User: The target is a nucleotidyltransferase from Microbacteriaceae, possibly just one domain of it, and the binder is a nanobody.

Target sequence: MTTLIEPDIVALWLVDEVPVRLVWRGERWRASDVPTRIGSRPEDLWHPALTHPVEPWTGWRLQATSARGETLMFEVRQAGDGAWHLLRAFD

Starting nanobody: EVQLLESGGGLVQPGGSLRLSCAASGRISNLFAVAWFRQAPGKERELVSEIILGTGTNYADSVKGRFTISRDNSKNTLYLQMNSLKPEDTAVYYCNADTGRYNRGADYWGQGTLVTVSS

Folding the sequences together gives this model.
């Protein structure tokens, strides 16, 4: 039996470029803290030892609570196709 | 300001059916999700069912196969068809509309309608 591992996709709902809701595995989650930007910093793109282009990435870390009452921390990254991928979800 | 009003609650025998309605007093812009919650005496409010617009529907495990959520956009109305009712379904049922905003004005809640399932 072969098991394929697919990236978890999340949908973000942004207001003024800040995520306020997300949908993950078909369930809605509400941001319950102030989300924090994560991702490439300008200095990470300009390292003198680089021999090929570094693709910038952007993402978010946020605490969110589901409609069922479960609360998790989410770290998400926007992929090259514009979709949001889950990096990790934890307590 | 939008107000939600539930109706259709009442007393019913086990095995019976009820249909709850939730009417909105005006148009809700940027609607993210609509839902039914319930709260039994001495218990915390729990999700019964939801429609996440653009995604799909969810049901609590305890009601799957018995309850059906539906929505009529032309009438600004959310429904919950409840079949095969059991005494443990006794609760005040609340309608919820989530506009996906950050502040407290993102959610609209009704005042609730009581459903009692008893012999």
């Amino acid at each position: 039996m072969t098991t394929l591992i697919e990236p978890d996709i999340v949908a973000l709902w942004l207001v003024d470029e800040v995520p306020v809701r997300l949908v993950w595995r078909g369930e809605r989650w509400r941001a319950s803290d102030v989300p924090t930007r994560i991702g490439s910093r300008p200095e990470d793109l300009w390292h003198p030892a680089l021999t090929h282009p570094v693709e910038p990435w952007t993402g978010w870390r946020l605490q969110a609570t589901s409609a069922r009452g479960e609360t998790l921390m989410f770290e998400v990254r926007q992929a090259g196709d514009g979709a949001w991928h889950l990096l990790r979800a934890f307590d | 300001e939008v107000q939600l009003l539930e109706s259709g609650g009442g007393l019913v025998q086990p095995g019976g059916s009820l249909r709850l309605s939730c009417a909105a007093s005006g148009r809700i812009s940027n609607l993210f999700a609509v839902a039914w919650f319930r709260q039994a005496p001495g218990k915390e409010r729990e999700l019964v069912s939801e429609i996440i617009l653009g995604t799909g529907t969810n049901y609590a495990d305890s009601v799957k196969g018995r309850f059906t959520i539906s929505r009529d956009n032309s009438k600004n109305t959310l429904y919950l068809q409840m079949n095969s009712l059991k005494p443990e379904d006794t609760a005040v049922y609340y309608c919820n509309a989530d506009t996906g905003r950050y502040n407290r004005g993102a959610d609209y809640w009704g005042q609730g309608t009581l459903v009692t399932v008893s012999s």

With each chain numbered sequentially, rather than by an antibody scheme, what is the site like?

Expert: It is mostly strand, covering target residues A11 to W13, V15, V20 to V23 and E27 to A31, plus the loop residue G26. It combines hydrophobic side chains, such as W13 and V23, with the positively charged R21, R28 and R30. All structures and binding effects here are computed estimates that would need testing by experiment.

User: After the edits F32P and Y59F, how well does the nanobody bind?

Expert: Probably far less well, so neither edit stays. F32, in CDR1, lies against target W13, R21, V23 and R28, while the backbone of Y59, in CDR2, hydrogen-bonds to target R68. The variant has no reliable placement, so its contacts are unknown. Proline likely cannot replace the broad aromatic surface.

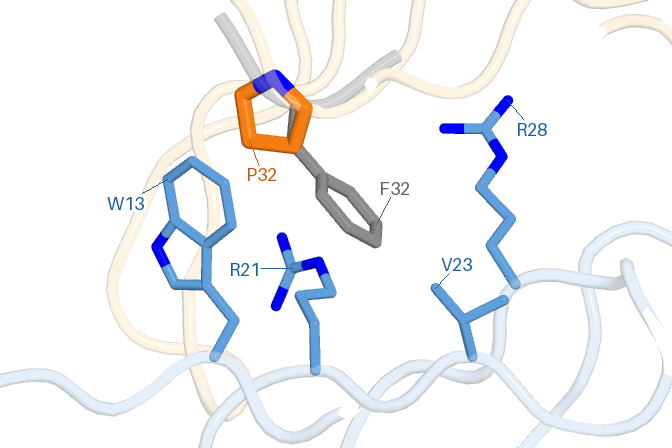
F32P overlaid on the earlier pose by target W13, R21, V23 and R28, with the old side chain gray, the new orange and target residues blue. Dashes in these pictures mark polar contacts in a single prediction; the text goes by what most predictions agree on, which may be fewer bonds.

User: Does binding get worse or better with E50T and I52R?

Expert: Much worse, most likely, and both are dropped. In CDR2, E50 forms a salt bridge with target R28, and I52 rests against target E27 and R28. The variant's position is uncertain, but removing an acid and adding a positive charge beside an arginine plausibly causes repulsion.

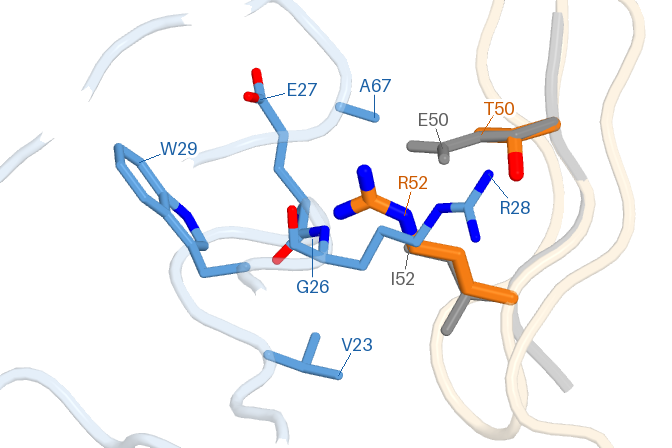
E50T and I52R overlaid on the earlier pose, near target E27 and R28.

User: True or false: N58D, T99S and D107S together change binding very little.

Expert: False; predicted binding deteriorates sharply, and the starting design stays. N58 hydrogen-bonds to the target's G26 backbone. In CDR3, T99 grazes target W13, and D107 pairs with target R30. No dependable pose emerges. Serine cannot keep that salt bridge, and aspartate lacks asparagine's side-chain hydrogen-bond donor, so either loss could matter.

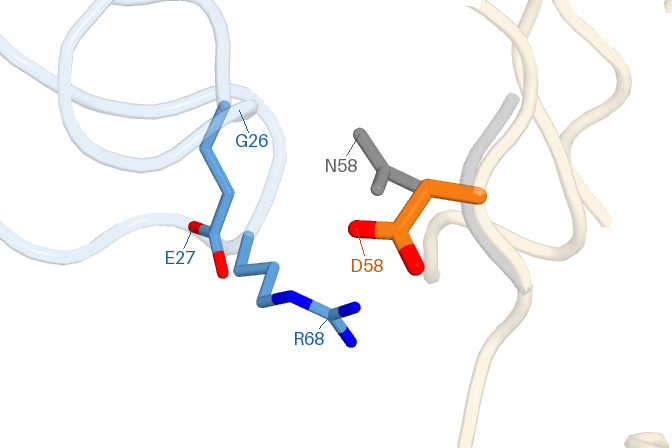
N58D overlaid on the earlier pose, near target G26, E27 and R68.

User: How does the binder fare with I52Q, R101K and D107N?

Expert: Probably far worse, so none is kept. No placement is convincing. R101 in CDR3 bonds to target R21 through its backbone, which lysine could also do. Likelier costs are the polar glutamine against target E27 and R28, and the lost negative charge facing target R30.

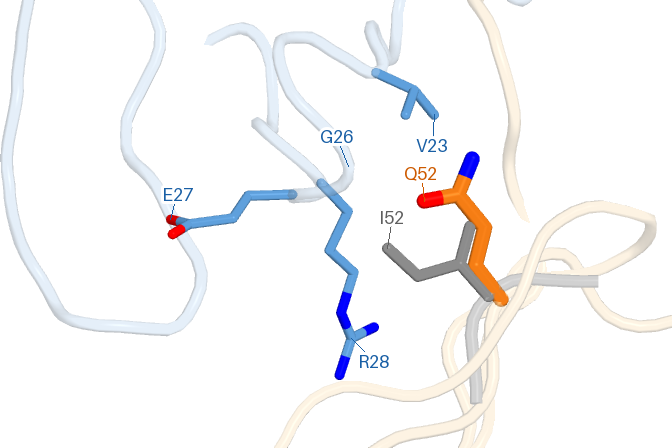
I52Q overlaid on the earlier pose, near target V23, E27 and R28.

User: Is binding worse or better with F32Y, D98N and Y102F?

Expert: Much worse, most likely, and the set is discarded. D98 in CDR3 forms salt bridges with target R21, R28 and R30, and Y102 leans on target V20. The new pose is unresolved. Asparagine keeps D98's shape without its charge, making it a natural suspect, though the added hydroxyl at binder position 32 might also crowd the interface.

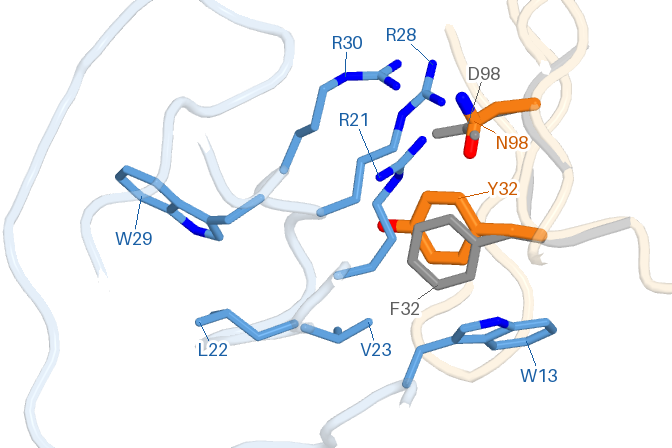
F32Y and D98N overlaid on the earlier pose, near target W13, R21, R28 and R30.

User: True or false: N96F with D107Y makes little difference.

Expert: False; expected binding falls steeply, and both are dropped. N96, at the base of CDR3, hydrogen-bonds to target R28, and D107 pairs with target R30. The variant finds no clear position. Bulky rings seem poor substitutes for these small polar partners of the arginines.

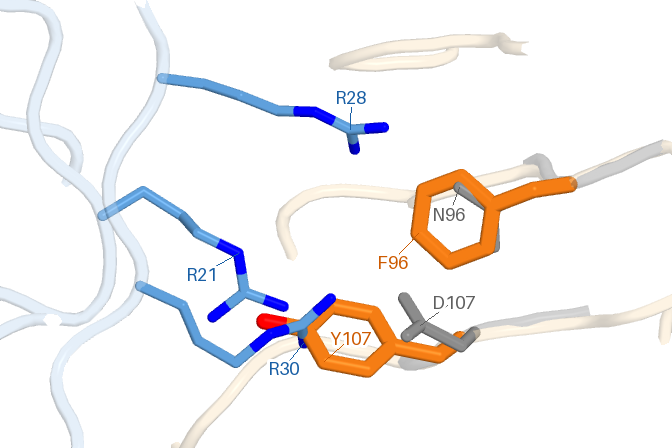
N96F and D107Y overlaid on the earlier pose, near target R21, R28 and R30.

User: After F32T, R101S and Y102M, how well does it bind?

Expert: Probably less well, so the starting design stands. The new contacts cannot be trusted. Threonine likely covers too little of the target surface around W13 and V23, but the CDR3 edits, beside target V20 and R21, may contribute.

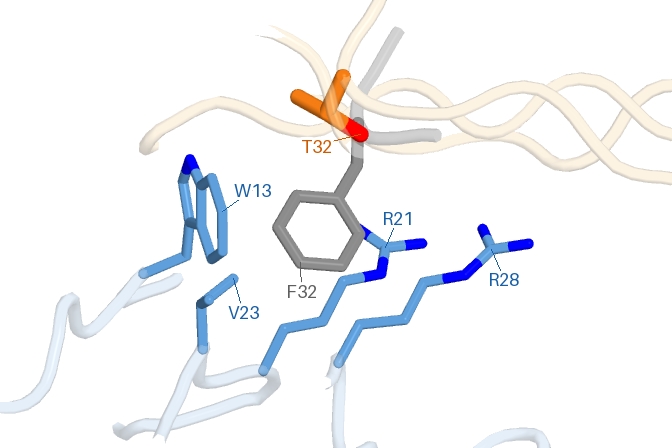
F32T with target W13, R21, V23 and R28.

User: Do A33E, T55E and G100E make binding worse or better?

Expert: Far worse, most likely, and none stays. A33 in CDR1 touches target R28, T55 in CDR2 touches target V23 and G26, and the G100 backbone in CDR3 bonds to target W13. The variant has no settled pose. Acids might seem suited to an arginine-rich site, but these may land on hydrophobic surface or crowd the binder's existing acids.

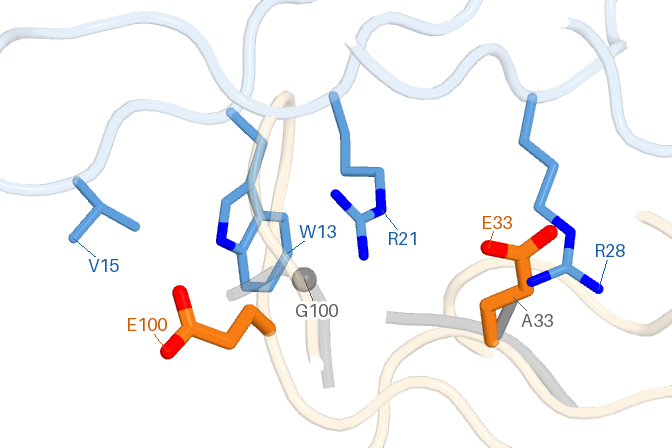
A33E and G100E overlaid on the earlier pose, near target W13, R21 and R28.

User: True or false: E50H, T55R and D98E leave binding much as it is.

Expert: False; modelled binding deteriorates greatly, and all are dropped. The placement is doubtful. Histidine removes the negative charge facing target R28, arginine brings charge beside target V23, and glutamate's extra length may misalign the salt bridges that D98 makes.

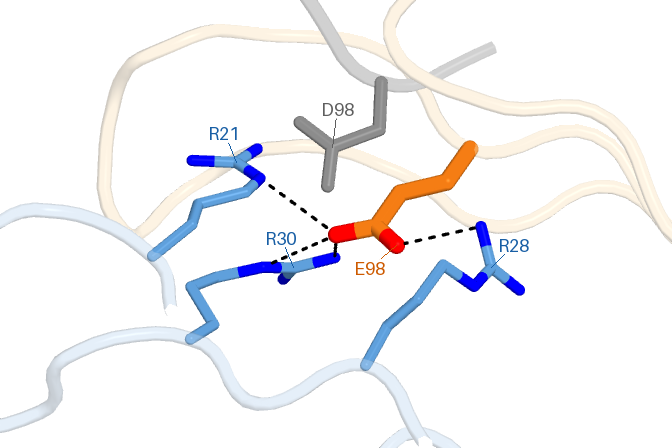
D98E with target R21, R28 and R30.

User: What do L31I, F32A and Y102I do to binding?

Expert: They probably weaken it, and none is kept. Binder L31 in CDR1 only brushes target W13, while Y102 meets target V20. Without a credible pose the cause is uncertain, but losing the F32 ring, which spans target W13 to R28, seems the largest change.

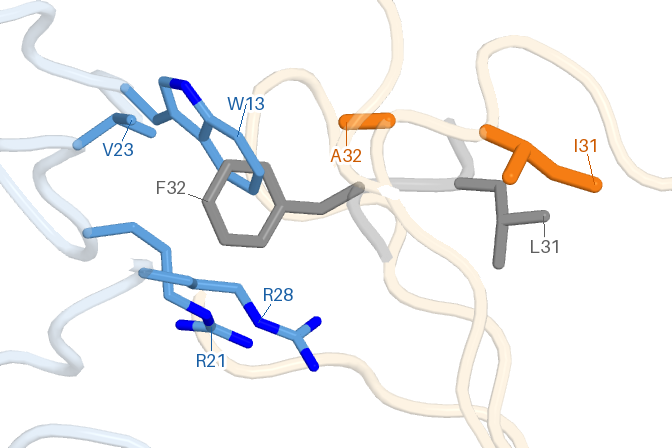
L31I and F32A with target W13, R21, V23 and R28.

User: Does binding get worse or better with I52L and D98Y?

Expert: Much worse, most likely, so both go. The variant cannot be placed reliably. Leucine is a modest change beside target E27 and R28, whereas tyrosine puts an uncharged ring where D98 meets the target's arginines, the more plausible problem.

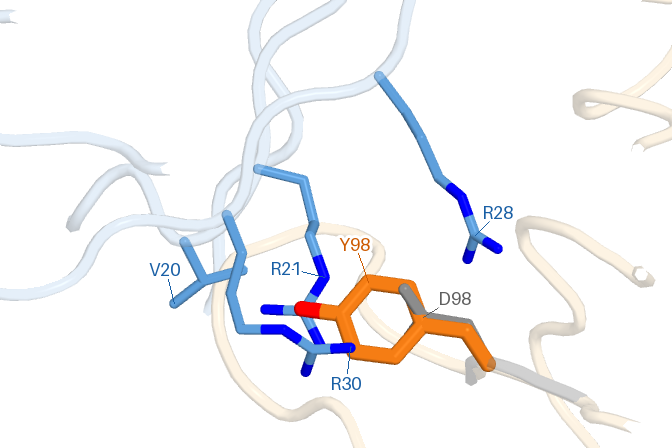
D98Y overlaid on the earlier pose, near target R21, R28 and R30.

User: True or false: I52N with Y102F hardly affects binding.

Expert: False; predicted binding declines, and neither stays. The pose is again uncertain. Phenylalanine retains the ring that meets target V20, so suspicion falls on asparagine, which offers less nonpolar surface to the stems of target E27 and R28.

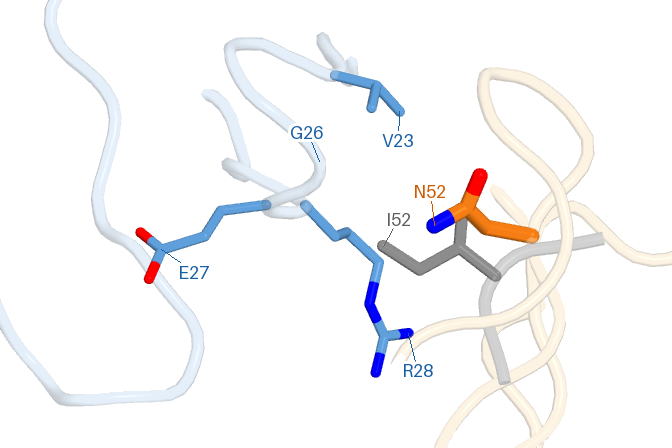
I52N with target V23, G26, E27 and R28.

User: After A33E and T55M, how well does the nanobody bind?

Expert: Probably far less well, so both are dropped. No trustworthy arrangement appears. Methionine could suit target V23, but a glutamate beside target R28 may repel binder E50 and D98, which already pair with that arginine. A33E is never tested alone, so this remains an inference.

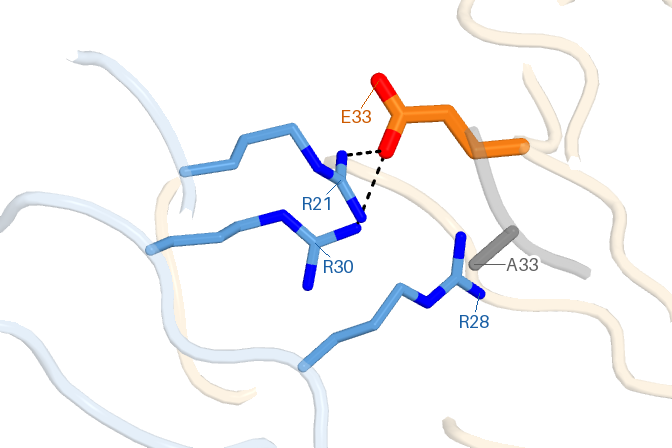
A33E with target R21, R28 and R30.

User: Is it worse or better with A33G, D98E and T99V?

Expert: Worse, most likely, leaving the starting design as the best design so far. The new contacts are unclear. Glycine removes the methyl touching target R28, and valine alters a marginal contact with target W13. D98E preserves charge, so its second appearance in a weaker design hints that reach matters too.

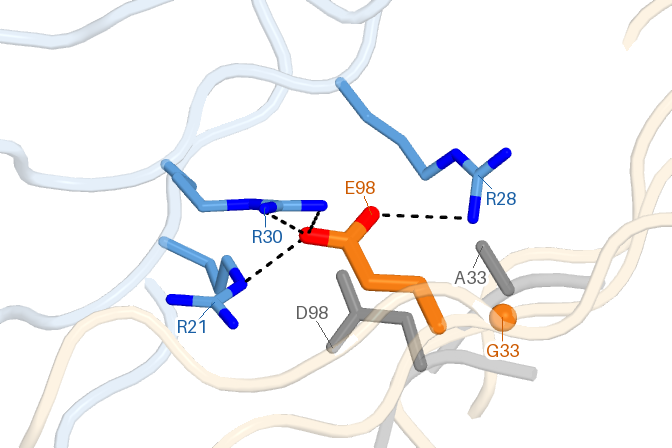
A33G and D98E with target R21, R28 and R30.

User: True or false: G56F and R104S change binding very little.

Expert: False; predicted binding improves greatly, and both edits carry forward. G56 in CDR2 has no lasting target contact, but F56 settles against target V23 and G26. Position 104 in CDR3 has no stable contact before or after.

The pose also shifts. Binder L53 gains target W13 and V23, and N103 hydrogen-bonds to the target's A31 backbone. T55 leaves target V23 and G26, and framework L47 leaves target A67. Better hydrophobic coverage plausibly explains the gain, though removing a positive charge from the binder may help too.

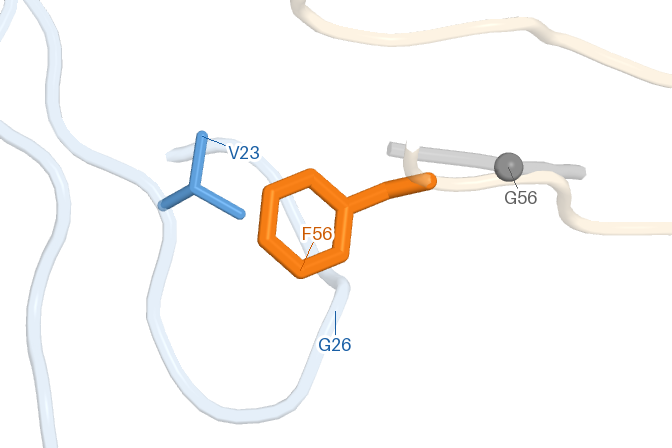
G56F with target V23 and G26.

User: From that design, how well does it bind after F56L and N103A?

Expert: Probably about as well as before, so the best design so far is unchanged. Leucine keeps target G26 but loses V23. N103 bonds to target R30 through its own backbone and also to the target's A31 backbone, whereas A103 makes a backbone bond to target R21. Either these changes offset one another or the lost contacts matter little.

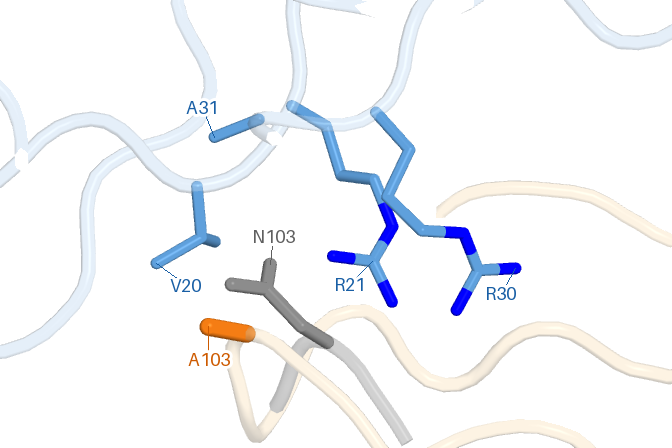
N103A with target V20, R21, R30 and A31.

User: Does binding get worse or better with A33M and Y102S?

Expert: Better, most likely, and both are kept. M33 lies against target R28, as alanine does, perhaps covering more of it. In this pose Y102 bonds to target R21 through its backbone, and serine preserves that, suggesting the ring is dispensable. Binder E50 now presses against target R28 but also approaches the like-charged target E27, and D98 loses its bridge to R28. These mixed changes do not clearly explain the gain.

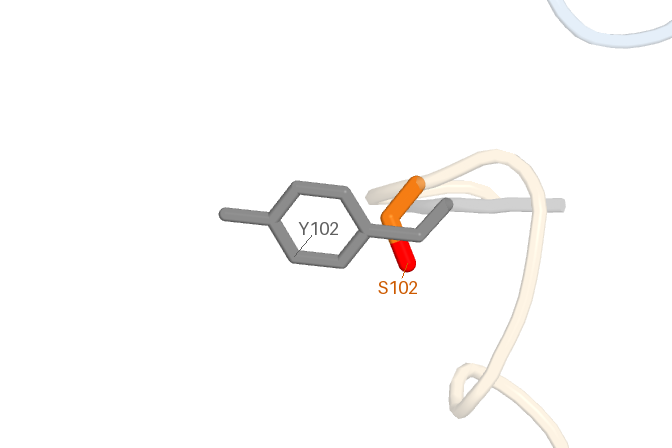
Y102S, with no target residue near enough to be drawn.

User: True or false: adding F32L, F56L and N58F has little effect.

Expert: False; computed binding drops sharply, and none stays. The variant has no dependable pose. Since F56L appears earlier in a neutral pair, the likelier causes are losing the F32 ring against target W13 and V23, or N58's hydrogen bond to target G26.

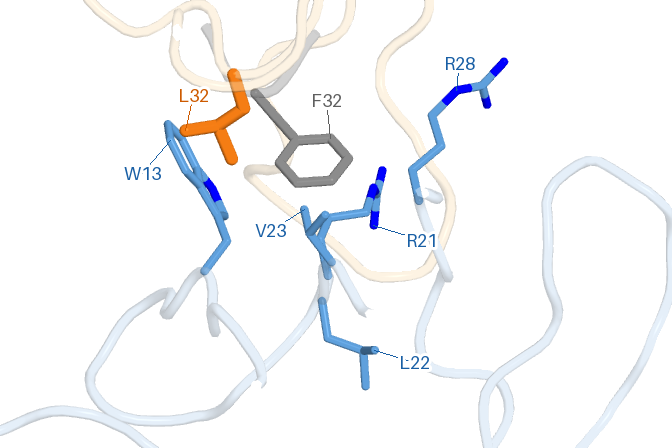
F32L overlaid on the earlier pose, near target W13, R21, V23 and R28.

User: After I28L, S29D and L53M, how well does the nanobody bind?

Expert: Probably better than before, and all three carry forward. Binder positions 28 and 29, in CDR1, have no steady hold on the target either way. M53 in CDR2 keeps leucine's contacts with target W13 and V23 and adds A11. Binder I52 gains target V23, while F56 trades target G26 for A11. Flexible methionine may fill this hydrophobic patch better, although the CDR1 edits could help indirectly.

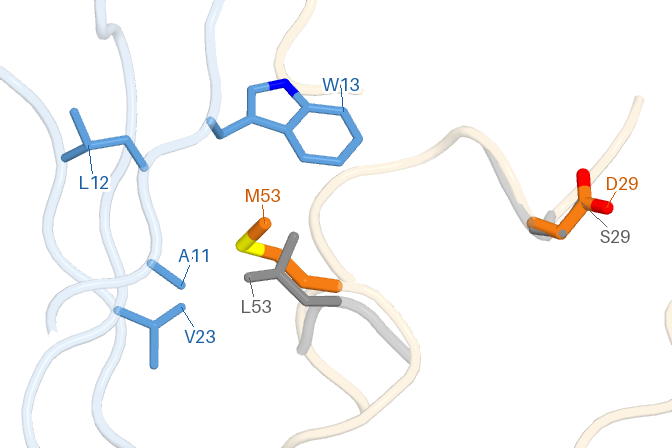
L53M and S29D with target A11, L12, W13 and V23.

User: Which design is best overall?

Expert: The one carrying I28L, S29D, A33M, L53M, G56F, Y102S and R104S. It is predicted to bind far better than the start, with a confidently modelled interface.

Final sequence: EVQLLESGGGLVQPGGSLRLSCAASGRLDNLFMVAWFRQAPGKERELVSEIIMGTFTNYADSVKGRFTISRDNSKNTLYLQMNSLKPEDTAVYYCNADTGRSNSGADYWGQGTLVTVSS

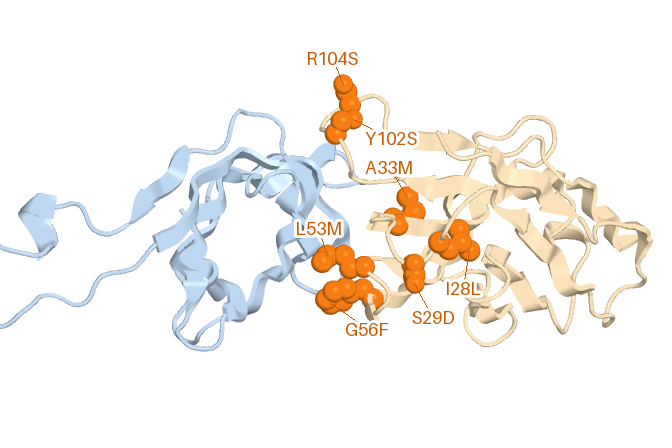
The final complex, with the target pale blue, the binder pale orange and side chains that differ from the start as orange spheres.

User: What does this target want from a binder?

Expert: The predictions favor hydrophobic cover over target A11, W13 and V23, supplied by binder F32, I52, M53 and F56, with M33 against target R28. They also favor well-placed acids: E50 for target R28, D98 for target R21 and R30, and D107 for target R30. Binder N58 hydrogen-bonds to the target's G26 backbone, while the backbones of G100, S102 and N103 bond to target W13, R21 and R30 respectively. A small side chain suffices at binder position 102.

The predictions discourage replacing F32 or those acids, putting polar or charged residues at binder position 52, and adding glutamate at 33. Because every step combines edits, these preferences are inferred from recurring patterns rather than isolated effects.